The target was a carbohydrate-binding protein from Actinomycetes.

Target sequence: MSTEVTTDEGGGQNVTGIGDGDVLRFDDVDFGATPLTQMIVRVASGAQGGESGIISVRLDSPTGPVVGDLAVASTGGWQSWRTVPGNLRATTGVHTVYVTFASGQPRDFVNLNWVTFGR

Starting binder: MKEIVFSKDGEVVYEDDDVSIDKSVIESLKKLFKKFVEEGKVFLQIIKDKDGPYLLVPDRKGNLRIYEIED

The two are predicted to dock like this:
């Protein structure tokens, strides 16, 4: 897992080389006092042969209960960006956020630009 | 943990010594950050610069926190 220059709008970098069992950790994420109930991710995938997977969000433990998840399949290219919304269990306060990736197979399946939480 | 914090207006609120992130990367992050703050969202991104991977975590006060992480 590494970063690369992104062609997505806004520029900057995206995470690439994401495969089964990878984990991203974000410390001290403040969801605020009003519950947030939506997760939205920006992803691209040039995976072939039907490789797909799940992006899951877990709070405070990398093995804790999933509070939101999304299915990801090919978007037609590793820089063919799509915005994918999903439900998030109503969440407030400060948490460590773990973004976990599962595909059940050894090949890379997704690039990730960003994750957002909202209402 | 090394960090730098920007206000929503782009001013430095706090900066540790030894934080070194490319200014062009910071400008890209500020643009995305401003977009998502205007939409009322929490925004998370991972970036890499020559001193290691940095975590981008905006807070709900409208500040943008950038801090060094361990893999």
């Amino acid at each position: 897992m590494s970063t690369e220059v992104t062609t997505d709008e806004g520029g900057g970098q995206n995470v690439t080389g994401i495969g089964d069992g990878d984990v991203l950790r974000f410390d001290d994420v403040d969801f605020g006092a009003t519950p947030l109930t939506q997760m939205i991710v920006r992803v691209a995938s040039g995976a072939q042969g039907g490789e797909s997977g799940i992006i899951s969000v877990r709070l405070d433990s990398p093995t804790g209960p999933v509070v939101g998840d999304l299915a990801v399949a090919s978007t037609g290219g590793w820089q063919s960006w799509r915005t994918v919304p999903g439900n998030l269990r109503a969440t407030t306060g400060v948490h460590t956020v773990y973004v976990t990736f599962a595909s059940g197979q050894p090949r890379d399946f997704v690039n990730l630009n960003w994750v957002t939480f909202g209402r | 943990m090394k960090e730098i914090v920007f206000s929503k207006d782009g001013e430095v609120v706090y900066e540790d010594d030894d934080v070194s992130i490319d200014k062009s990367v910071i400008e890209s992050l500020k643009k995305l950050f401003k977009k998502f703050v205007e939409e009322g969202k929490v925004f998370l991104q991972i970036i890499k610069d020559k001193d290691g991977p940095y975590l981008l975590v905006p807070d709900r006060k409208g500040n943008l926190r950038i801090y060094e992480i361990e893999d």

Every verdict on binding comes from a computed assessment of the interface, so outcomes and structures alike are predictions, not measurements.

The first candidate made the mutations L44I and K48N in the third strand of the starting binder, the initial template. L44 had rested against target F26, V29 and F117, and K48 against target T3, while their backbones hydrogen-bonded to target V115 and Q13, respectively. The pair was predicted to diminish binding greatly, and no reliable bound arrangement emerged. Isoleucine branches next to the backbone and may have fitted the hydrophobic patch poorly, although losing the lysine could also have been responsible.

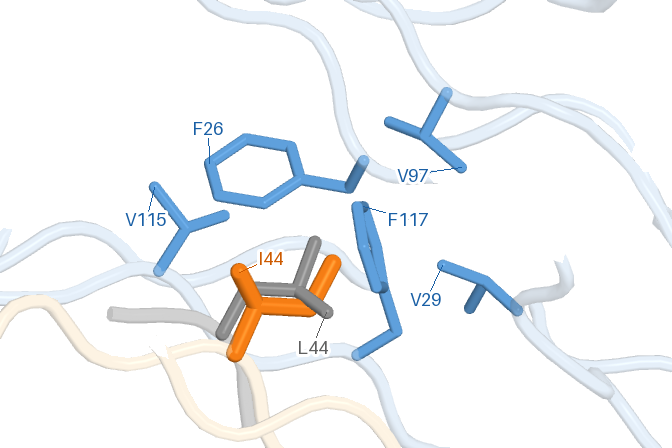
L44I beside target F26, V29 and F117, with the old side chain gray, the new one orange and target residues blue. Throughout, dashed lines are the polar contacts of just the one model drawn; the text follows the consensus of the predictions, so the two can differ.

E27K, K34E and V37A altered three residues of the binder's helix, none in steady contact with the target. Predicted binding diminished sharply, and the binder could not be placed with confidence. Direct contacts did not explain this; the charge reversals or the smaller alanine may have unsettled the binder's own fold.

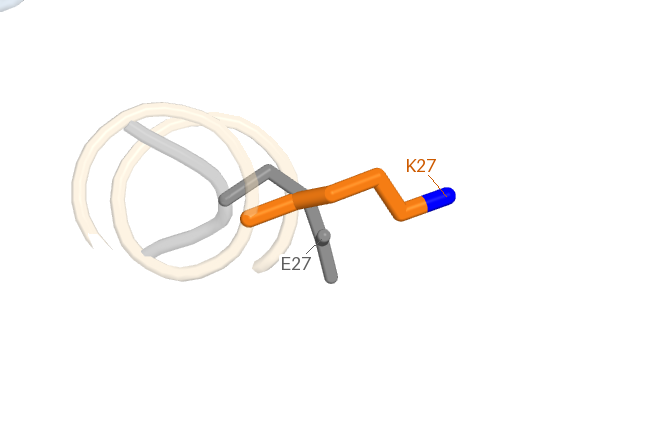
E27K on the binder, with no target residue near enough to show.

The next candidate combined F43Y, K48R and R60L. In the third strand, F43 had touched target W114 and T116, and K48 target T3 and Q13; the loop residue R60 had lain against target D30. These mutations were predicted to diminish binding severely and left the bound position uncertain. An added hydroxyl, a bulkier cation and the loss of positive charge beside an aspartate were all possible causes.

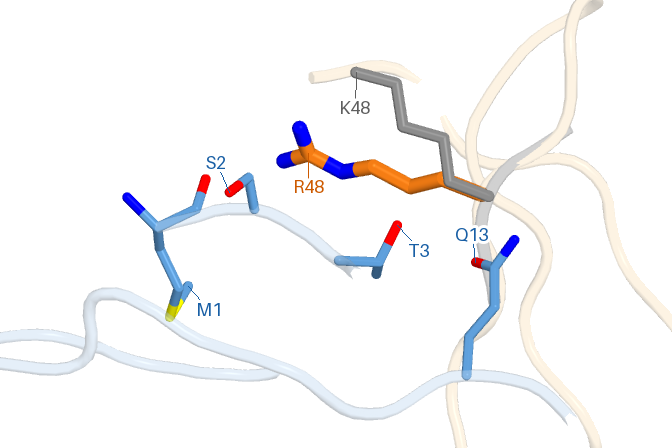
K48R, laid onto the template's pose, near target T3 and Q13.

Q45M replaced a glutamine that hydrogen-bonded to target N113 and the backbone of Q13, while L55K replaced a fourth-strand leucine lying on target F26. Predicted binding was essentially unchanged, and the template was kept. M45 settled against target N113 and W114, and K55 still covered target F26 while reaching R25 and bonding to its backbone. Binder L44 also met target V97. The new contacts may have roughly repaid the lost hydrogen bonds.

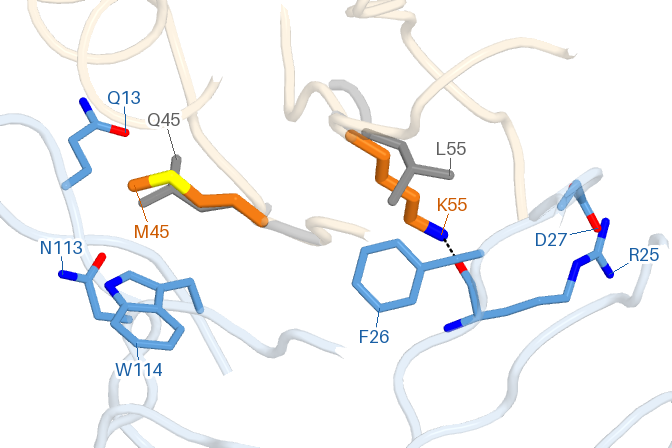
Q45M and L55K with target Q13, R25, F26, N113 and W114.

L44F enlarged the leucine facing target F26, V29 and F117, and Y67M removed a fifth-strand tyrosine that leaned on target D27 and bonded to its backbone. Modelled binding was greatly diminished, with no dependable complex to inspect. Phenylalanine may have been too large for the leucine's space, and methionine lacks tyrosine's hydrogen-bond donor, but the effects could not be separated.

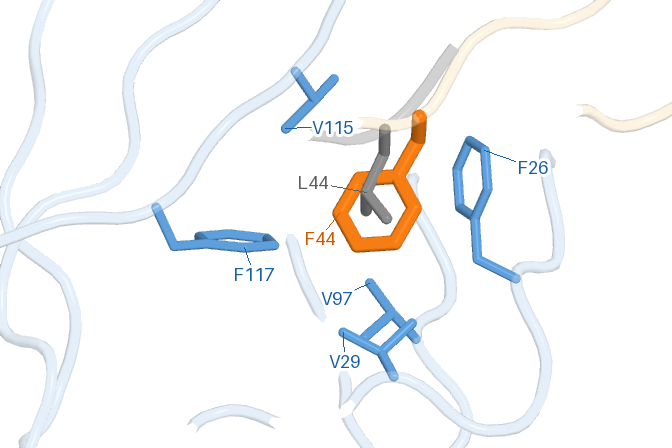
L44F among target F26, V29, V97, V115 and F117.

K2S changed a first-strand residue without a steady partner, and Q45H changed the glutamine bonded to target Q13 and N113. Together they were predicted to diminish binding. The binder's placement was uncertain, so it remained conjecture that the rigid histidine ring fitted less easily than flexible glutamine or methionine.

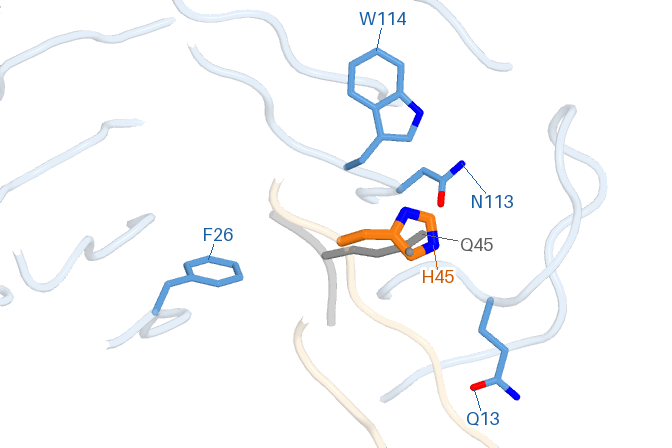
Q45H near target Q13, N113 and W114.

L32Q and I47L concerned the fringe of the interface: L32 in the helix had only grazed target E9 and G10, and I47 in the third strand target T3 and Q13. The prediction was for much diminished binding, without a trustworthy complex. Such faint contacts hardly accounted for the loss; both side chains may instead have served the binder's hydrophobic core.

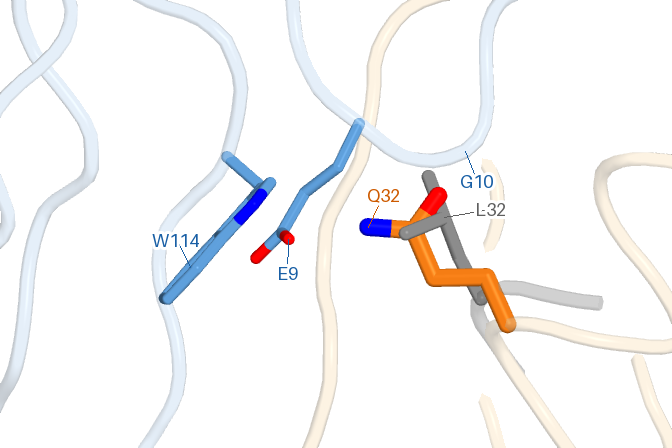
L32Q near target E9, G10 and W114.

D49E lengthened a third-strand residue with no steady target contact, and L55Y put an aromatic ring where leucine had met target F26. This candidate was predicted to boost binding and became the template. Y55 lay against target F26, while E49 only brushed target Q13. Binder L44 and R60 gained contacts with target V97 and V94, respectively, and binder Q45 lost its bond to target Q13. Contact between two aromatic rings was a plausible source of the gain, though L55Y was never tested alone.

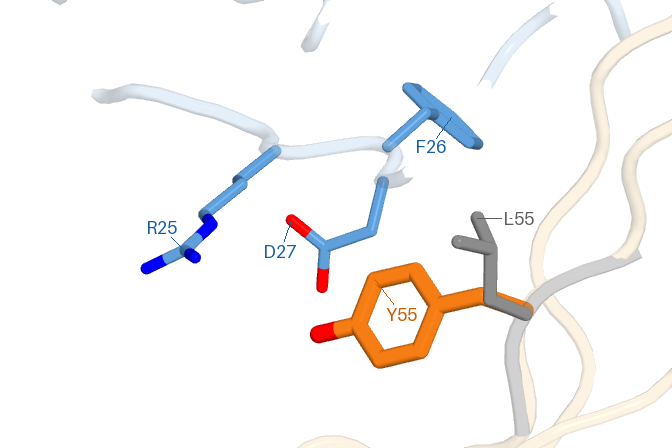
L55Y beside target R25, F26 and D27.

K30L, I46V and E49A came next. K30 in the helix had no regular partner, I46 in the third strand touched target V15, L24 and F26, and E49 skimmed target Q13. Predicted binding received a boost, and all three mutations entered the template. V46 kept the same hydrophobic neighbors, L30 and A49 made no steady contact, and the recently gained contacts with target V97 and V94 disappeared. The smaller valine may have sat more comfortably, but the contacts offered no clear explanation.

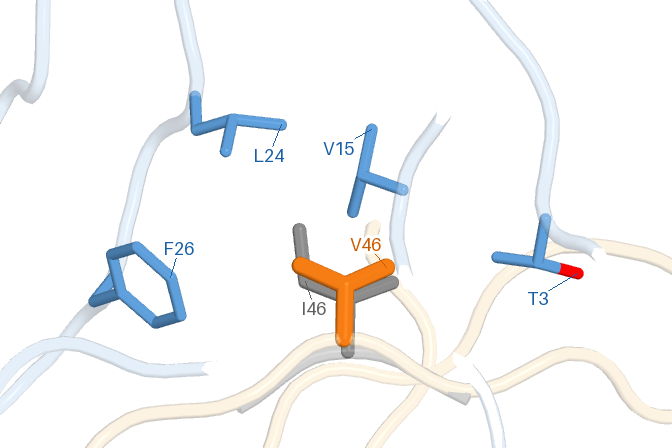
I46V facing target V15, L24 and F26.

Another candidate carried F36H, K41E and Y67E. F36 in the helix had covered target W114 and T116, K41 in a loop had touched target T116 and F117, and Y67 had bonded to target D27. The combination was predicted to diminish binding strongly. H36 kept its neighbors, E41 hydrogen-bonded to target T116 but left F117, and E67 lay near target D28; binder I69 also lost target R25. Repulsion between carboxylates probably contributed, perhaps along with the more polar ring at position 36.

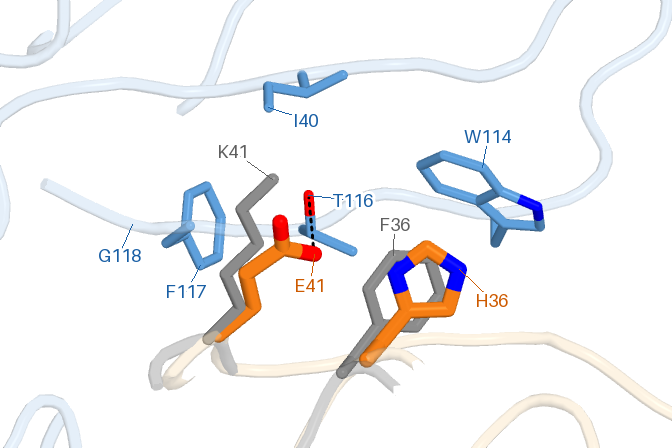
K41E and F36H with target W114, T116 and F117.

F36W enlarged the ring on target W114 and T116, while K48D reversed the charge of the residue touching target T3 and Q13. Computed binding diminished. Both new residues retained those partners, and D48 even added a hydrogen bond to target T3, but binder S28 lost its bond to the backbone of target G10. The larger ring may have shifted the helix, or the short aspartate may have replaced lysine's long chain poorly.

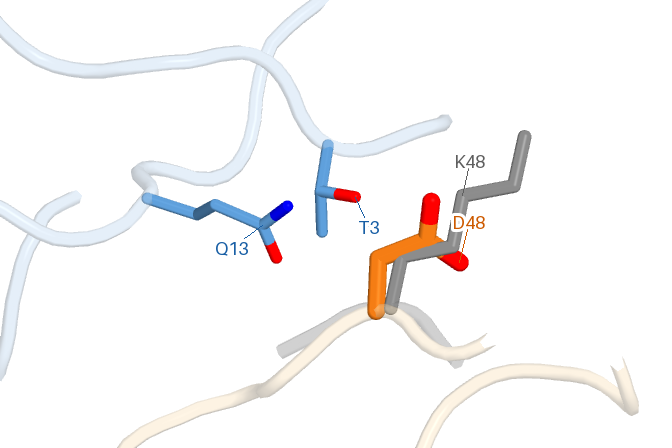
K48D beside target T3 and Q13.

V42I added a carbon to a third-strand valine that touched target F117 and paired with its backbone; I69L reshaped a loop residue lying on target R25. A boost in binding was predicted, making this the new template. I42 preserved the valine's interactions and also reached target V29, F31 and L36. L69 stayed on target R25, and binder R60 regained target V94. Isoleucine, which suits a strand as valine does, appeared to fill spare hydrophobic space, although L69 may have shared the credit.

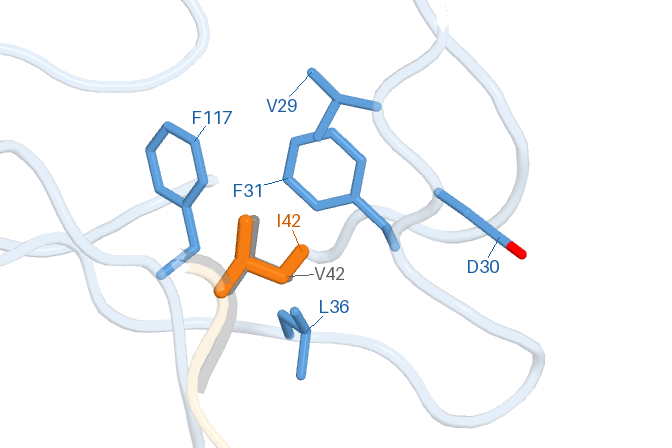
V42I among target V29, F31, L36 and F117.

D17E altered a loop residue without steady target contact, and F43M removed the ring resting on target W114. They were predicted to diminish binding. E17 remained unengaged, and M43 lay on target T116 instead, while binder L44 picked up target V97. A flexible thioether was probably a poor substitute for a flat ring against tryptophan.

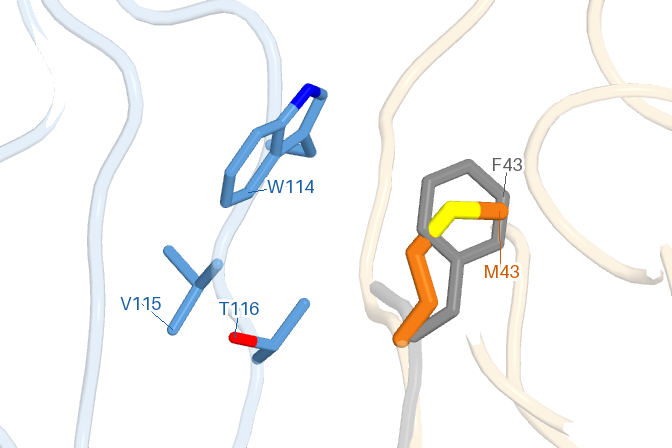
F43M beside target W114, V115 and T116.

F43M was then combined with I21V in a loop and L29K in the helix. Of the old residues, only F43 had a steady partner, target W114. Expected binding again diminished. V21 made no steady contact and M43 merely grazed the target, though binder Q45 now touched target W114. K29 met target G12 and hydrogen-bonded to N113 and the Q13 backbone, while binder S28 lost its bond to target G10. The new polar contacts apparently did not make up for those surrendered.

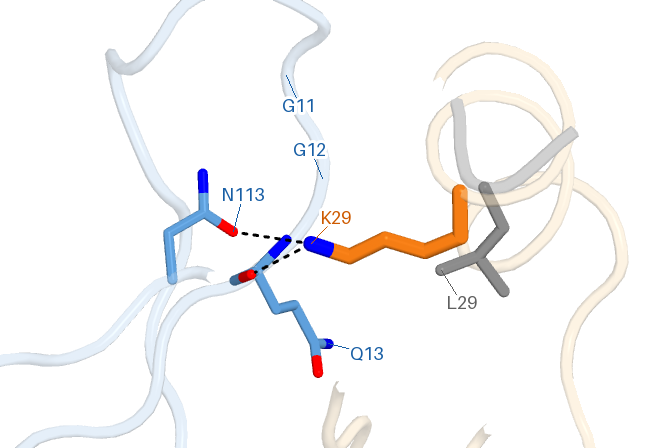
L29K near target G12, Q13 and N113.

L29K was also paired with D71Q at the binder's C-terminus; neither original residue consistently touched the target. This candidate was predicted to diminish binding even with F43 intact. Q71 stayed free, and K29 again reached target G12 and Q13, but binder S28 lost its hold on target G10, G11 and G12. Both lysine candidates thus suggested that accommodating K29 drew the helix's serine away from this glycine loop.

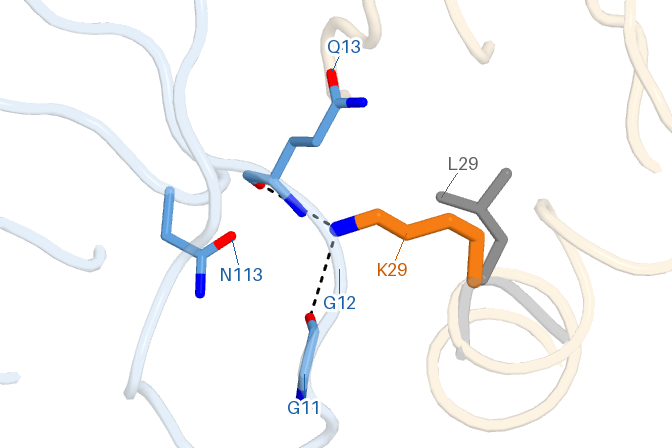
L29K with target G11, G12 and Q13.

K2R changed a residue with no steady partner, and L69I restored the original isoleucine against target R25. The result was diminished predicted binding. R2 remained out of contact and I69 still met target R25, while binder S28 lost target G11. These small differences explained little, although the result was consistent with a preference for leucine at position 69.

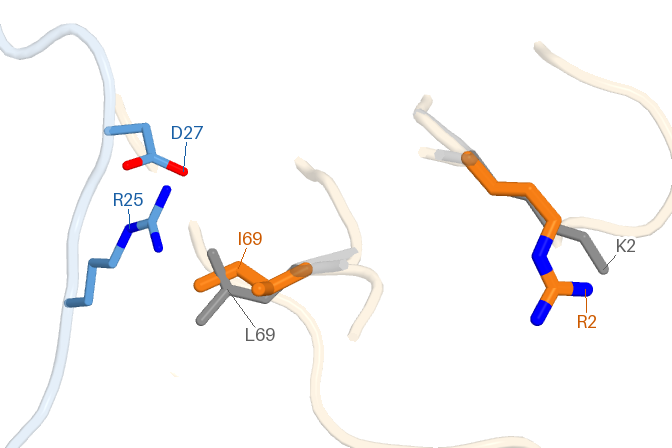
L69I and K2R, shown with target R25 and D27.

F36H, Y55N and R60M replaced the ring on target W114 and T116, the ring on target F26, and the arginine against target D30 and V94. Binding was predicted to diminish steeply. H36 kept its partners, N55 touched target F26 and bonded to the R25 backbone, and M60 retained only target D30. Binder F43 gained target T116, but binder S28 released the glycine loop. Reduced nonpolar ring surface and the missing positive charge may both have mattered.

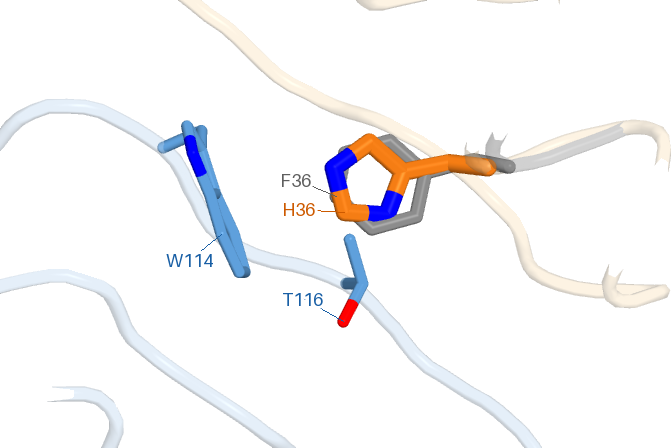
F36H against target W114 and T116.

L32F, F43W and L56Y each introduced a larger, aromatic side chain. L32 had brushed target E9 and W114, F43 had rested on target W114, and L56 in the fourth strand had scarcely reached target F26. Predicted binding was heavily diminished. F32 pressed on target E9 and G10, W43 on target W114 and T116, and Y56 found no steady partner. Binder L44 and Q45 gained contacts, but S28 lost target G11 and G12, and R60 lost target V94. The extra bulk may have pushed the binder out of its seat.

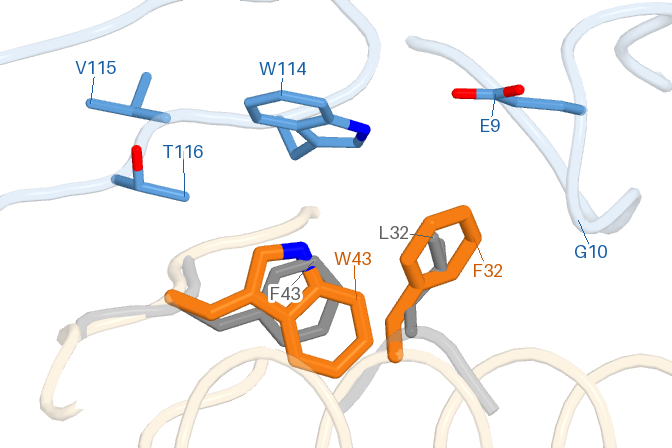
F43W and L32F with target E9, G10, W114 and T116.

The best design overall was the template carrying K30L, V42I, I46V, D49A, L55Y and I69L relative to the start, mutations that together were predicted to boost binding greatly.

Final binder: MKEIVFSKDGEVVYEDDDVSIDKSVIESLLKLFKKFVEEGKIFLQVIKAKDGPYYLVPDRKGNLRIYELED

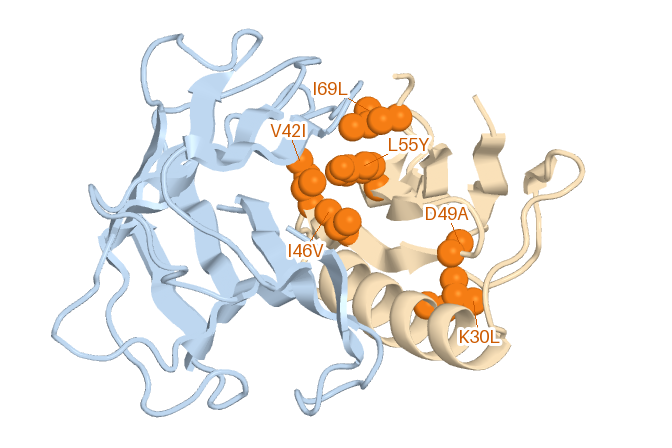
The final complex, with the target pale blue, the binder pale orange and side chains that differ from the start as orange spheres.

Against this target, the predictions favored a binder strand whose backbone paired with target F117 and V115 through positions 42 and 44, and whose aliphatic side chains matched the hydrophobic surface around target F26 and V29. The best combination was isoleucine at 42, leucine at 44 and valine at 46. Aromatic rings flanked this strand, with phenylalanines at binder 36 and 43 against target W114 and tyrosine at 55 against target F26. Around the rim, the favored design kept S28 on the target's glycine loop, Q45 bonded to target N113, K48 on target T3, R60 beside target D30, Y67 bonded to target D27 and L69 on target R25.

Because mutations came in groups, each individual preference remained an inference. The predictions nevertheless argued against reshaping binder L44, replacing either of those phenylalanines, placing an acid near target D28, or making helix changes that dislodged binder S28. Added hydrogen bonds and bulk were no guarantee of stronger predicted binding; the favored candidates made modest adjustments to nonpolar fit while preserving the backbone pairing.